The target was a DUF3597 domain-containing protein from Verrucomicrobiae.

Target sequence: MSKFSQLMGRISGKTEEAVAEDSTSPVADMDVAARLTALAGENTEELDWKRSIVDLLKLVGMDTSYGARKELALELGYLQAEIDSKGSAEMNLWLHGEVLKKLVENGATVPAELLG

Starting minibinder sequence: QITLTPEQQQQAADMFDSMGEREFKRFFGQLSDESGAKIYEKMSKKQKKELKKKYPYYYYYYYDYLN

Predicted complex (target, then binder):
Amino acid sequence: MSKFSQLMGRISGKTEEAVAEDSTSPVADMDVAARLTALAGENTEELDWKRSIVDLLKLVGMDTSYGARKELALELGYLQAEIDSKGSAEMNLWLHGEVLKKLVENGATVPAELLG
Amino acid sequence: QITLTPEQQQQAADMFDSMGEREFKRFFGQLSDESGAKIYEKMSKKQKKELKKKYPYYYYYYYDYLN
């Protein structure tokens, strides 16, 4: 299962098996901002998923490491050549925005101010 | 891009409290990612809270870069 599909499943609360078997998006018709805000409220750490890809991944229980972020970015279409030329900080900014955009493409509702 | 010595990085962190917005953005906008991250690391906990409040873009740029 792709890293992005895992992310969608983690947001929705579905197991990996349920996500793999379901032909509909795990986040279809979901208010993702409300869902992530609720998760943040349950967390003892103050995680700012609206601004940080590291905090977003931590909030949903995924690997936050550079390697994991790079793998996800490459999966979503970021180029190794861009990492080499622009560095990982630019990759992180792009990845945060691209994850939110892809959630909307998969049927989620995300407030326009978060989409860049 | 400007690369700073460790001494210059500490000086920049010390001066953060007195920088205006225009001066801050001009100075940090010229830095290599590594140099900006080193200045961020030298900032006190109080300074990082102020950075997050005033310049959340720069705070999370370096926060995500270093993690």

Binding was never measured; every structure and outcome here came from a computational prediction.

## Design 1: Tyr63Phe

Should the binder carry Tyr63Phe, the prediction ran, its affinity for the target would fall sharply. Tyr63, in the binder's fifth helix, had lain against the target's Ser52, Val54 and Asp55 and hydrogen-bonded to Asp55. With phenylalanine, the binder could not be placed reliably. The ring remained and only the hydroxyl was removed, which suggested that the target's Asp55 needed a polar partner. The starting design remained the reference.

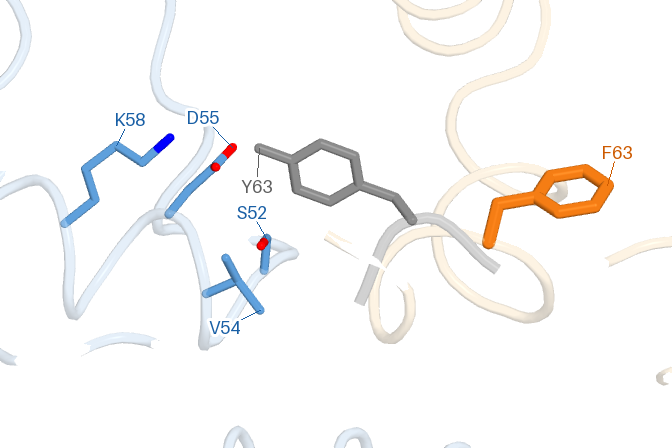
Tyr63Phe beside the target's Ser52, Val54 and Asp55, with the old side chain in gray, the new one in orange and target residues in blue. The close-ups each come from a single predicted structure, whose polar contacts are dashed; the description keeps to bonds found in a majority of the models.

## Design 2: Tyr61Ser

Predicted engagement of the target by the Tyr61Ser variant waned. Tyr61, in the same binder helix, had covered Ala89 and Leu93 on a target helix, and the variant had no dependable binding position. Serine was probably too short to reach that nonpolar surface. The edit was dropped.

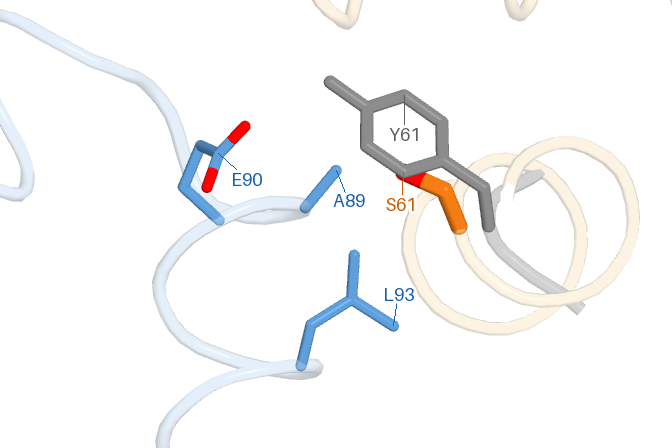
Tyr61Ser near the target's Ala89, Glu90 and Leu93.

## Design 3: Tyr65Phe

Upon Tyr65Phe, the modelled complex formed about as readily as the reference. Both rings rested on the target's Ala89, and the backbone of the binder's Asn67 picked up a hydrogen bond to the target's Arg69 without evident benefit. The hydroxyl at position 65 thus seemed dispensable, as would be expected for a contact with alanine's methyl group. The reference kept Tyr65.

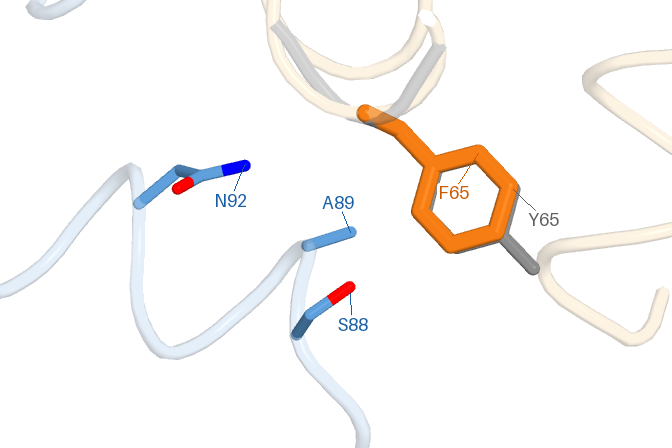
Tyr65Phe with the target's Ser88, Ala89 and Asn92.

## Design 4: Tyr61Phe/Tyr63Lys

The computed consequence of Tyr61Phe/Tyr63Lys for complex formation was a large loss. The binder's tyrosines had met the target at Ala89 and Leu93 (position 61) and around Asp55 (position 63), but no trustworthy arrangement emerged for their replacements. Lysine can in principle pair with aspartate, yet a positive charge was not enough in this combination. Neither edit could be blamed individually, and neither was kept.

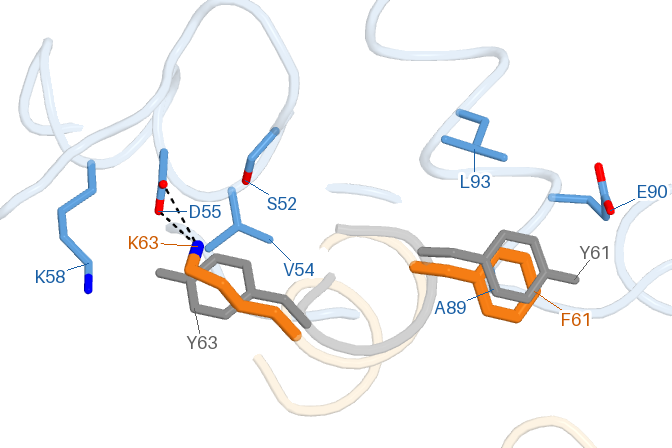
Tyr61Phe/Tyr63Lys with the target's Ser52, Asp55, Ala89 and Leu93.

## Design 5: Tyr63Phe/Asp64Asn

With Tyr63Phe/Asp64Asn, the binder's affinity was predicted to fall steeply. The binder's Asp64 had been a hub, hydrogen-bonding to the target's Ser52 and the backbone of Ile53, touching Val54, and bonding through its own backbone to the target's Arg69 and Asn92. The variant's placement was uncertain. Asparagine removes the charge and turns an acceptor into a donor, which might have upset this network, but Tyr63Phe had been very costly alone. Both edits were discarded.

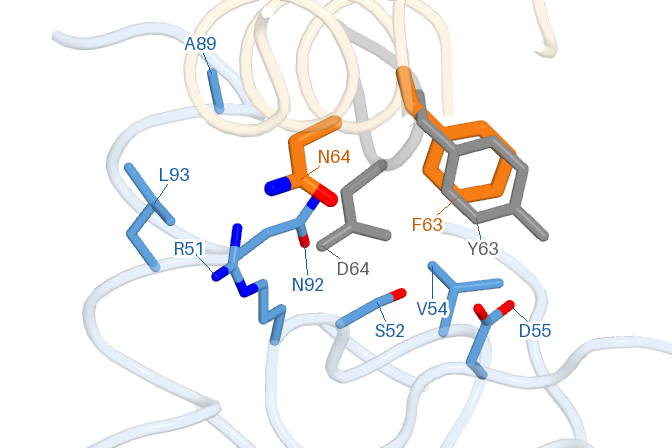
Tyr63Phe/Asp64Asn among the target's Ser52, Val54, Asp55 and Asn92.

## Design 6: Tyr60Val/Asp64Met/Asn67Tyr

Modelled engagement of the target by the Tyr60Val/Asp64Met/Asn67Tyr variant waned greatly. The binder's Tyr60 had lain along the target loop bearing Asp48, Arg51 and Ser52, with a hydrogen bond to Asp48, while the terminal Asn67 had touched the target's Val54. No credible complex was obtained after the edits. Valine offers much less surface than a ring, and methionine cannot replace aspartate's side-chain hydrogen bonds, though the effects could not be separated. The reference stood.

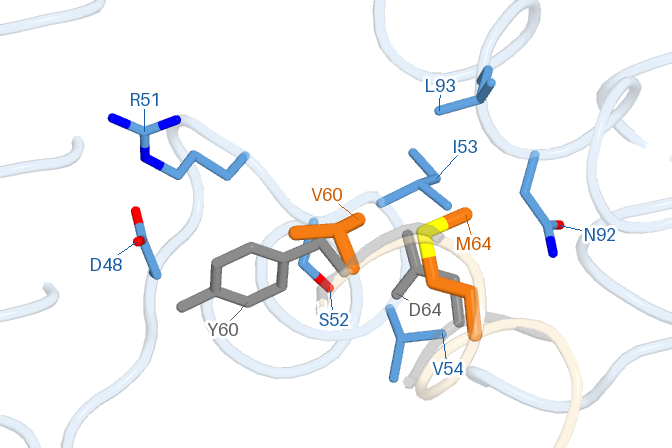
Tyr60Val and Asp64Met laid onto the earlier design's pose, near the target's Asp48, Arg51, Ser52 and Val54.

## Design 7: Tyr60Leu

Upon Tyr60Leu, the complex was predicted to form far less readily. The binder lost its well-defined position, so nothing could be said of leucine's contacts. The edit removed both the hydroxyl and the flat ring that had faced the target's Asp48, Arg51 and Ser52. A hydrophobic side chain alone apparently did not satisfy this loop, and Tyr60 stayed.

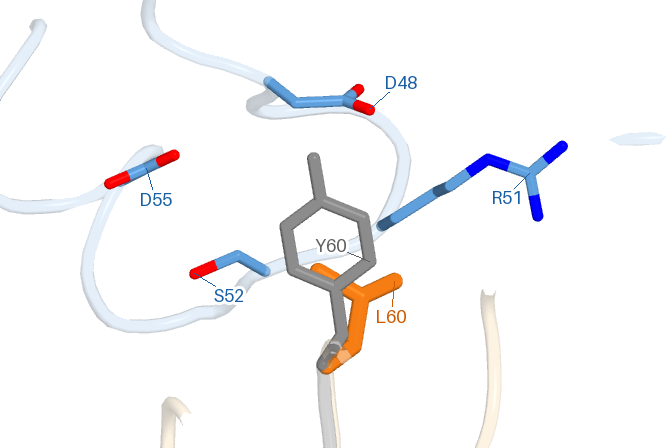
Tyr60Leu laid onto the earlier design's pose, beside the target's Asp48, Arg51 and Ser52.

## Design 8: Leu66Tyr

For Leu66Tyr, the predicted consequence was a large loss in complex formation. Leu66 sat near the end of the binder's fifth helix and had no persistent contact with the target, yet the variant could not be positioned with confidence. The contacts did not explain this; the larger ring might have disturbed the binder's own packing. Leu66 was retained.

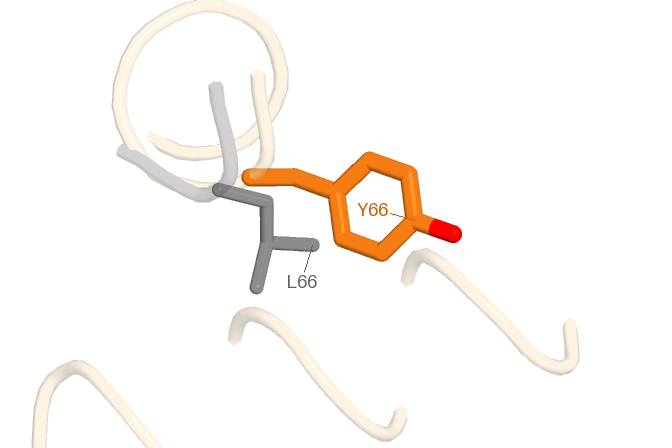
Leu66Tyr, with no target residue close enough to be drawn.

## Design 9: Lys38Met

Should the binder carry Lys38Met, its computed affinity would rise. Position 38, in the binder's third helix, made no lasting contact with the target as either residue, so the interface offered no explanation. Methionine is uncharged and favors helices, and it may have steadied the binder's fold. This design became the reference.

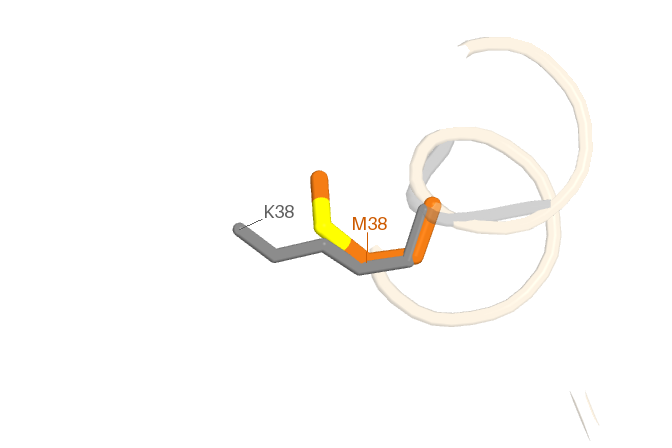
Lys38Met, with no target residue near enough to appear.

## Design 10: Tyr57Pro/Asp64Tyr

Engagement of the target by the Tyr57Pro/Asp64Tyr variant waned severely in the prediction. The binder's Tyr57 had leaned on the target's Leu93, and Asp64 had made its polar contacts around the target's Ser52 and Ile53. The variant yielded no reliable complex. Proline could have distorted the binding helix, and tyrosine could have crowded a site that fitted a small acid. Either might have sufficed, and both were dropped.

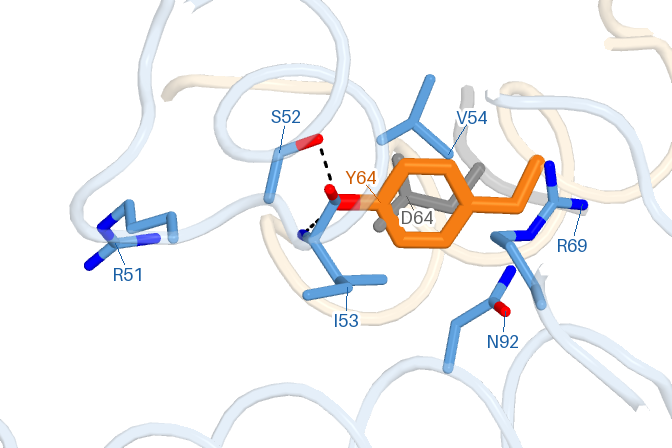
Asp64Tyr among the target's Ser52, Ile53, Val54, Arg69 and Asn92.

## Design 11: Tyr60Phe/Asn67Gln

Upon Tyr60Phe/Asn67Gln, the modelled complex formed far more readily. The binder's Phe60 still lay against the target's Asp48, Arg51 and Ser52, although the hydrogen bond to Asp48 was gone. Gln67 touched the target's Val54 as asparagine had, while the binder's Tyr63 lost its contact there.

Together with Tyr60Leu, this suggested that the ring mattered more than the hydroxyl at position 60. The contacts did not account for the size of the gain, and neither edit could take sole credit. Both entered the reference.

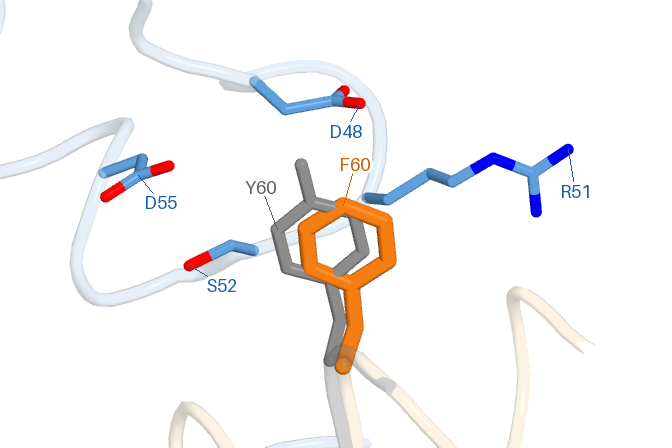
Tyr60Phe beside the target's Asp48, Arg51 and Ser52.

## Design 12: Ser18Lys

The computed consequence of Ser18Lys for complex formation was essentially no difference. Position 18 lay in the binder's first helix, and neither side chain held a contact with the target. An added charge seemed to be tolerated there, but the reference kept serine.

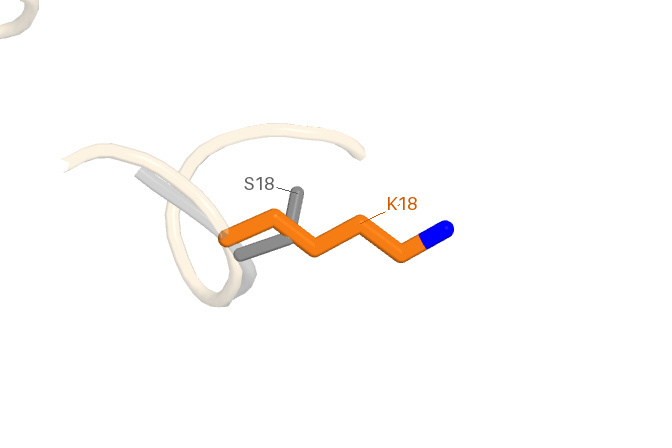
Ser18Lys, with no target residue within drawing range.

## Design 13: Tyr61Trp

With Tyr61Trp, the binder's affinity was expected to drop sharply. Tyrosine had touched the target's Ala89 and Leu93, whereas tryptophan touched Ala89 and Glu90. The bulkier ring thus exchanged a hydrophobic neighbor for an acid whose charge it could not balance, which may have explained the loss. The edit was not carried forward.

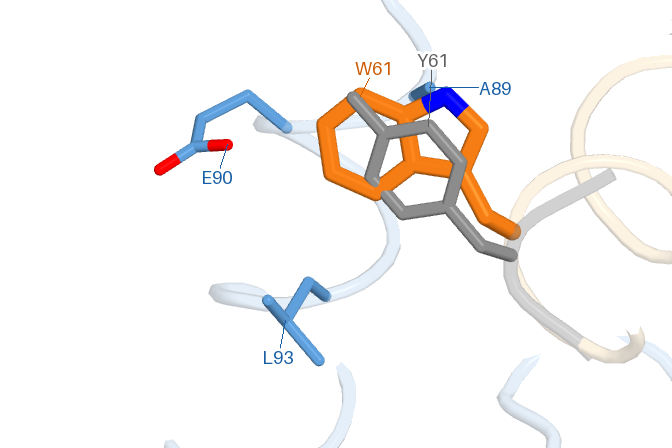
Tyr61Trp against the target's Ala89, Glu90 and Leu93.

## Design 14: Arg22Glu

Predicted engagement of the target by the Arg22Glu variant persisted almost unchanged. This position in the binder's second helix had no steady partner on the target before or after, which was probably why even a charge reversal mattered little. Arg22 remained in the reference.

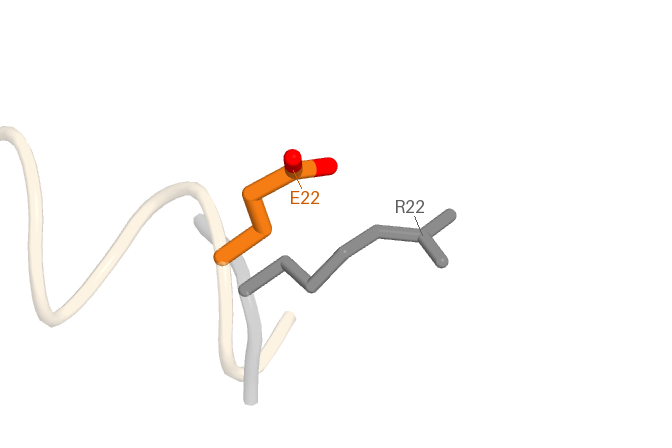
Arg22Glu, with no target residue close enough to be shown.

## Design 15: Phe60Leu

Upon Phe60Leu, the computed complex formed much less readily. The binder's Phe60 had spanned the target's Asp48, Arg51 and Ser52, and with leucine the binding position again became uncertain. Since neither side chain has a hydroxyl, this comparison pointed more directly to the ring. A broad aromatic face probably fitted the loop better than a branched chain, and Phe60 was kept.

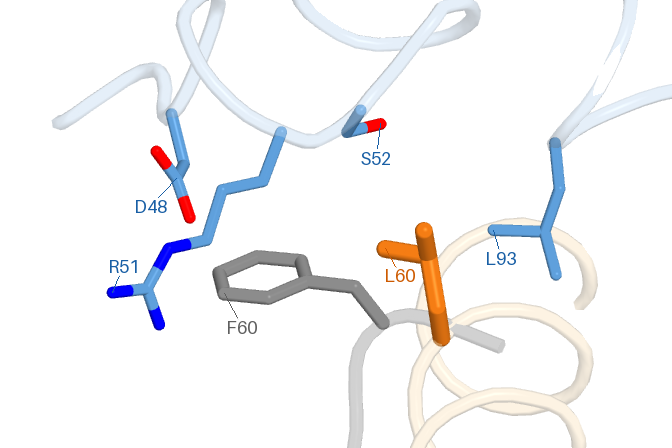
Phe60Leu near the target's Asp48, Arg51 and Ser52.

## Design 16: Tyr63Asn

For Tyr63Asn, the modelled consequence was a large loss in complex formation. In the reference, the binder's Tyr63 touched the target's Ser52 and hydrogen-bonded to Asp55; the variant had no convincing placement. Asparagine can donate hydrogen bonds but is much shorter. Read alongside Tyr63Phe, this implied that the position needed both reach and a polar tip. The edit was set aside.

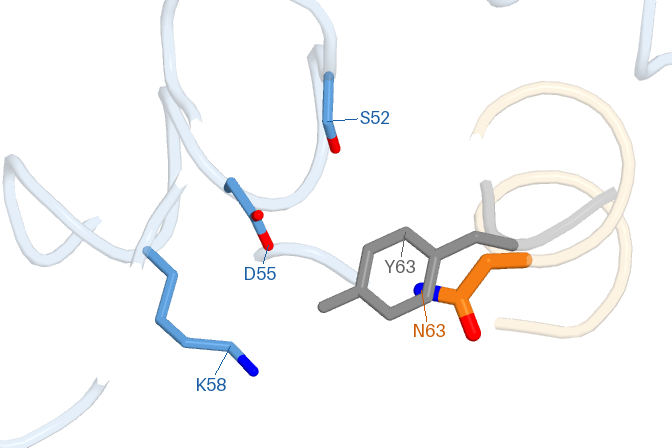
Tyr63Asn with the target's Ser52, Asp55 and Lys58.

## Design 17: Pro56Leu/Phe60Glu/Tyr63Arg

Should the binder carry Pro56Leu/Phe60Glu/Tyr63Arg, its predicted affinity would plunge. The binder's Pro56 had rested on the target's Arg51, Phe60 on the same loop, and Tyr63 on Ser52 and Asp55. The variant could not be placed dependably. Glutamate removed the ring at position 60 and could have brought a negative charge near the target's Asp48, making it a plausible culprit, but no edit was isolated. None was kept.

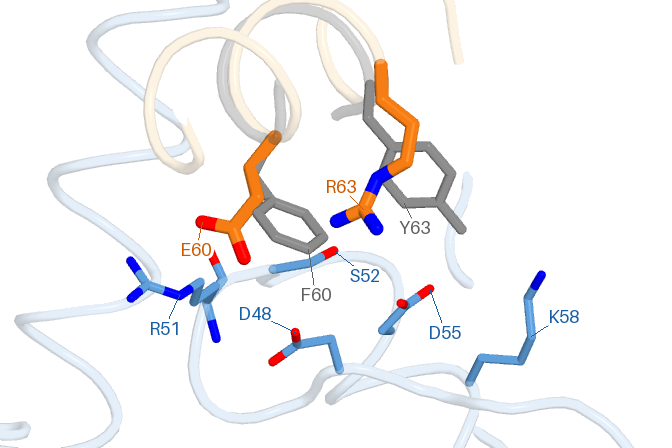
Phe60Glu and Tyr63Arg laid onto the earlier design's pose, near the target's Asp48, Arg51, Ser52 and Asp55.

## Design 18: Ser32Asp

Computed engagement of the target by the Ser32Asp variant intensified. Neither residue, in the loop just before the binder's third helix, kept a contact with the target, so any explanation had to be indirect. Aspartate often stabilizes the start of a helix and may have done so here. This design became the reference.

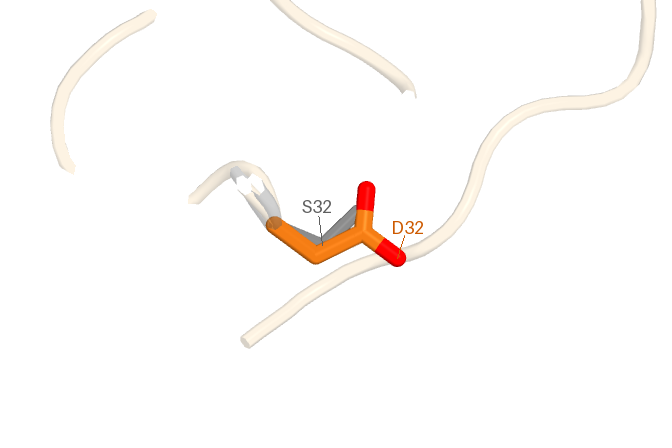
Ser32Asp, with no target residue near enough to be drawn.

## Design 19: Ser18Lys/Tyr61Arg/Tyr63Arg

Upon Ser18Lys/Tyr61Arg/Tyr63Arg, the complex was predicted to form more readily. The binder's Arg61 kept tyrosine's contact with the target's Ala89, gave up Leu93 and formed a salt bridge with Glu90. Arg63 hydrogen-bonded to the target's Ser52 and made a salt bridge with Asp55, where tyrosine had offered a neutral hydrogen bond. Lys18 stayed clear of the target.

Elsewhere, the binder's Asp33 came to touch the target's Ala89. The binder's Asp64 lost its packing against the target's Ser52 and Asn92 and its bond to the Ile53 backbone, but kept its hydrogen bond to Ser52.

Ser18Lys had made little difference alone, so the arginines were the likelier source of the gain, although neither was tested singly. Both had the length to reach an acid and the charge to pair with it, which tryptophan at position 61 could not do. The loss in design 17 had therefore probably come from the edits accompanying Arg63. All three edits were kept.

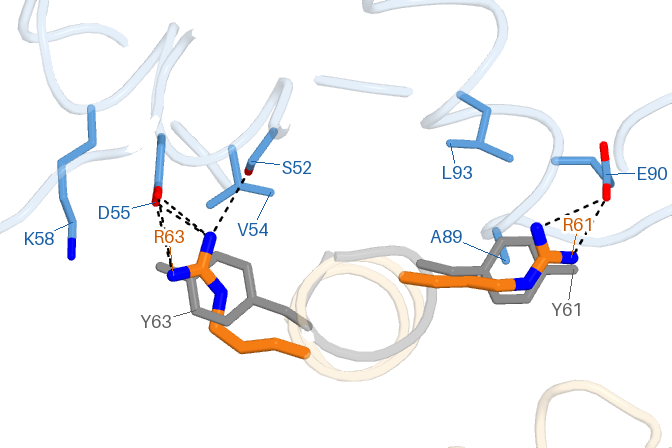
Tyr61Arg and Tyr63Arg with the target's Ser52, Asp55, Ala89, Glu90 and Leu93.

## The final design

Design 19 was the best overall, with a confidently modelled interface and far stronger predicted binding than the starting design. It carried Ser18Lys/Ser32Asp/Lys38Met/Tyr60Phe/Tyr61Arg/Tyr63Arg/Asn67Gln.

Final sequence: QITLTPEQQQQAADMFDKMGEREFKRFFGQLDDESGAMIYEKMSKKQKKELKKKYPYYYFRYRDYLQ

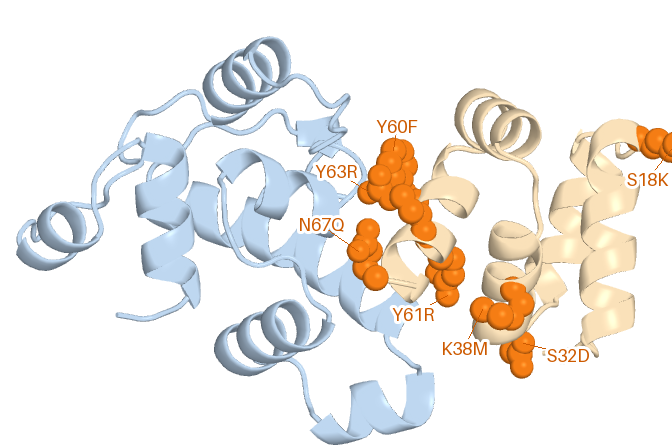
The whole final complex, with the target in pale blue, the binder in pale orange and side chains that differ from the start as orange spheres.

## What the predictions favored

The predictions favored an interface carried by the binder's fifth helix. Position 60 needed an aromatic ring against the target's Asp48, Arg51 and Ser52, with no hydroxyl required. Position 63 suited a long hydrogen-bond donor facing the target's Asp55, and position 61 a side chain able to cover the target's Ala89 while either reaching Leu93 or pairing with Glu90. Tyrosine served at both, and the best design had arginine at both. Asp64, bonded to the target's Ser52 and Arg69, was best left in place, though it was only ever changed alongside other residues.

Around this core, the binder's Pro56 met the target's Arg51, Tyr57 met Leu93, and Gln67 met Val54 and Arg69. Either tyrosine or phenylalanine at position 65 suited the target's Ala89. Away from the interface, the binder's Asp32 and Met38 were each favored.

The edits to avoid were leucine at binder position 60, serine or tryptophan at 61, phenylalanine or asparagine at 63, and tyrosine at 66, even though Leu66 had no steady contact with the target.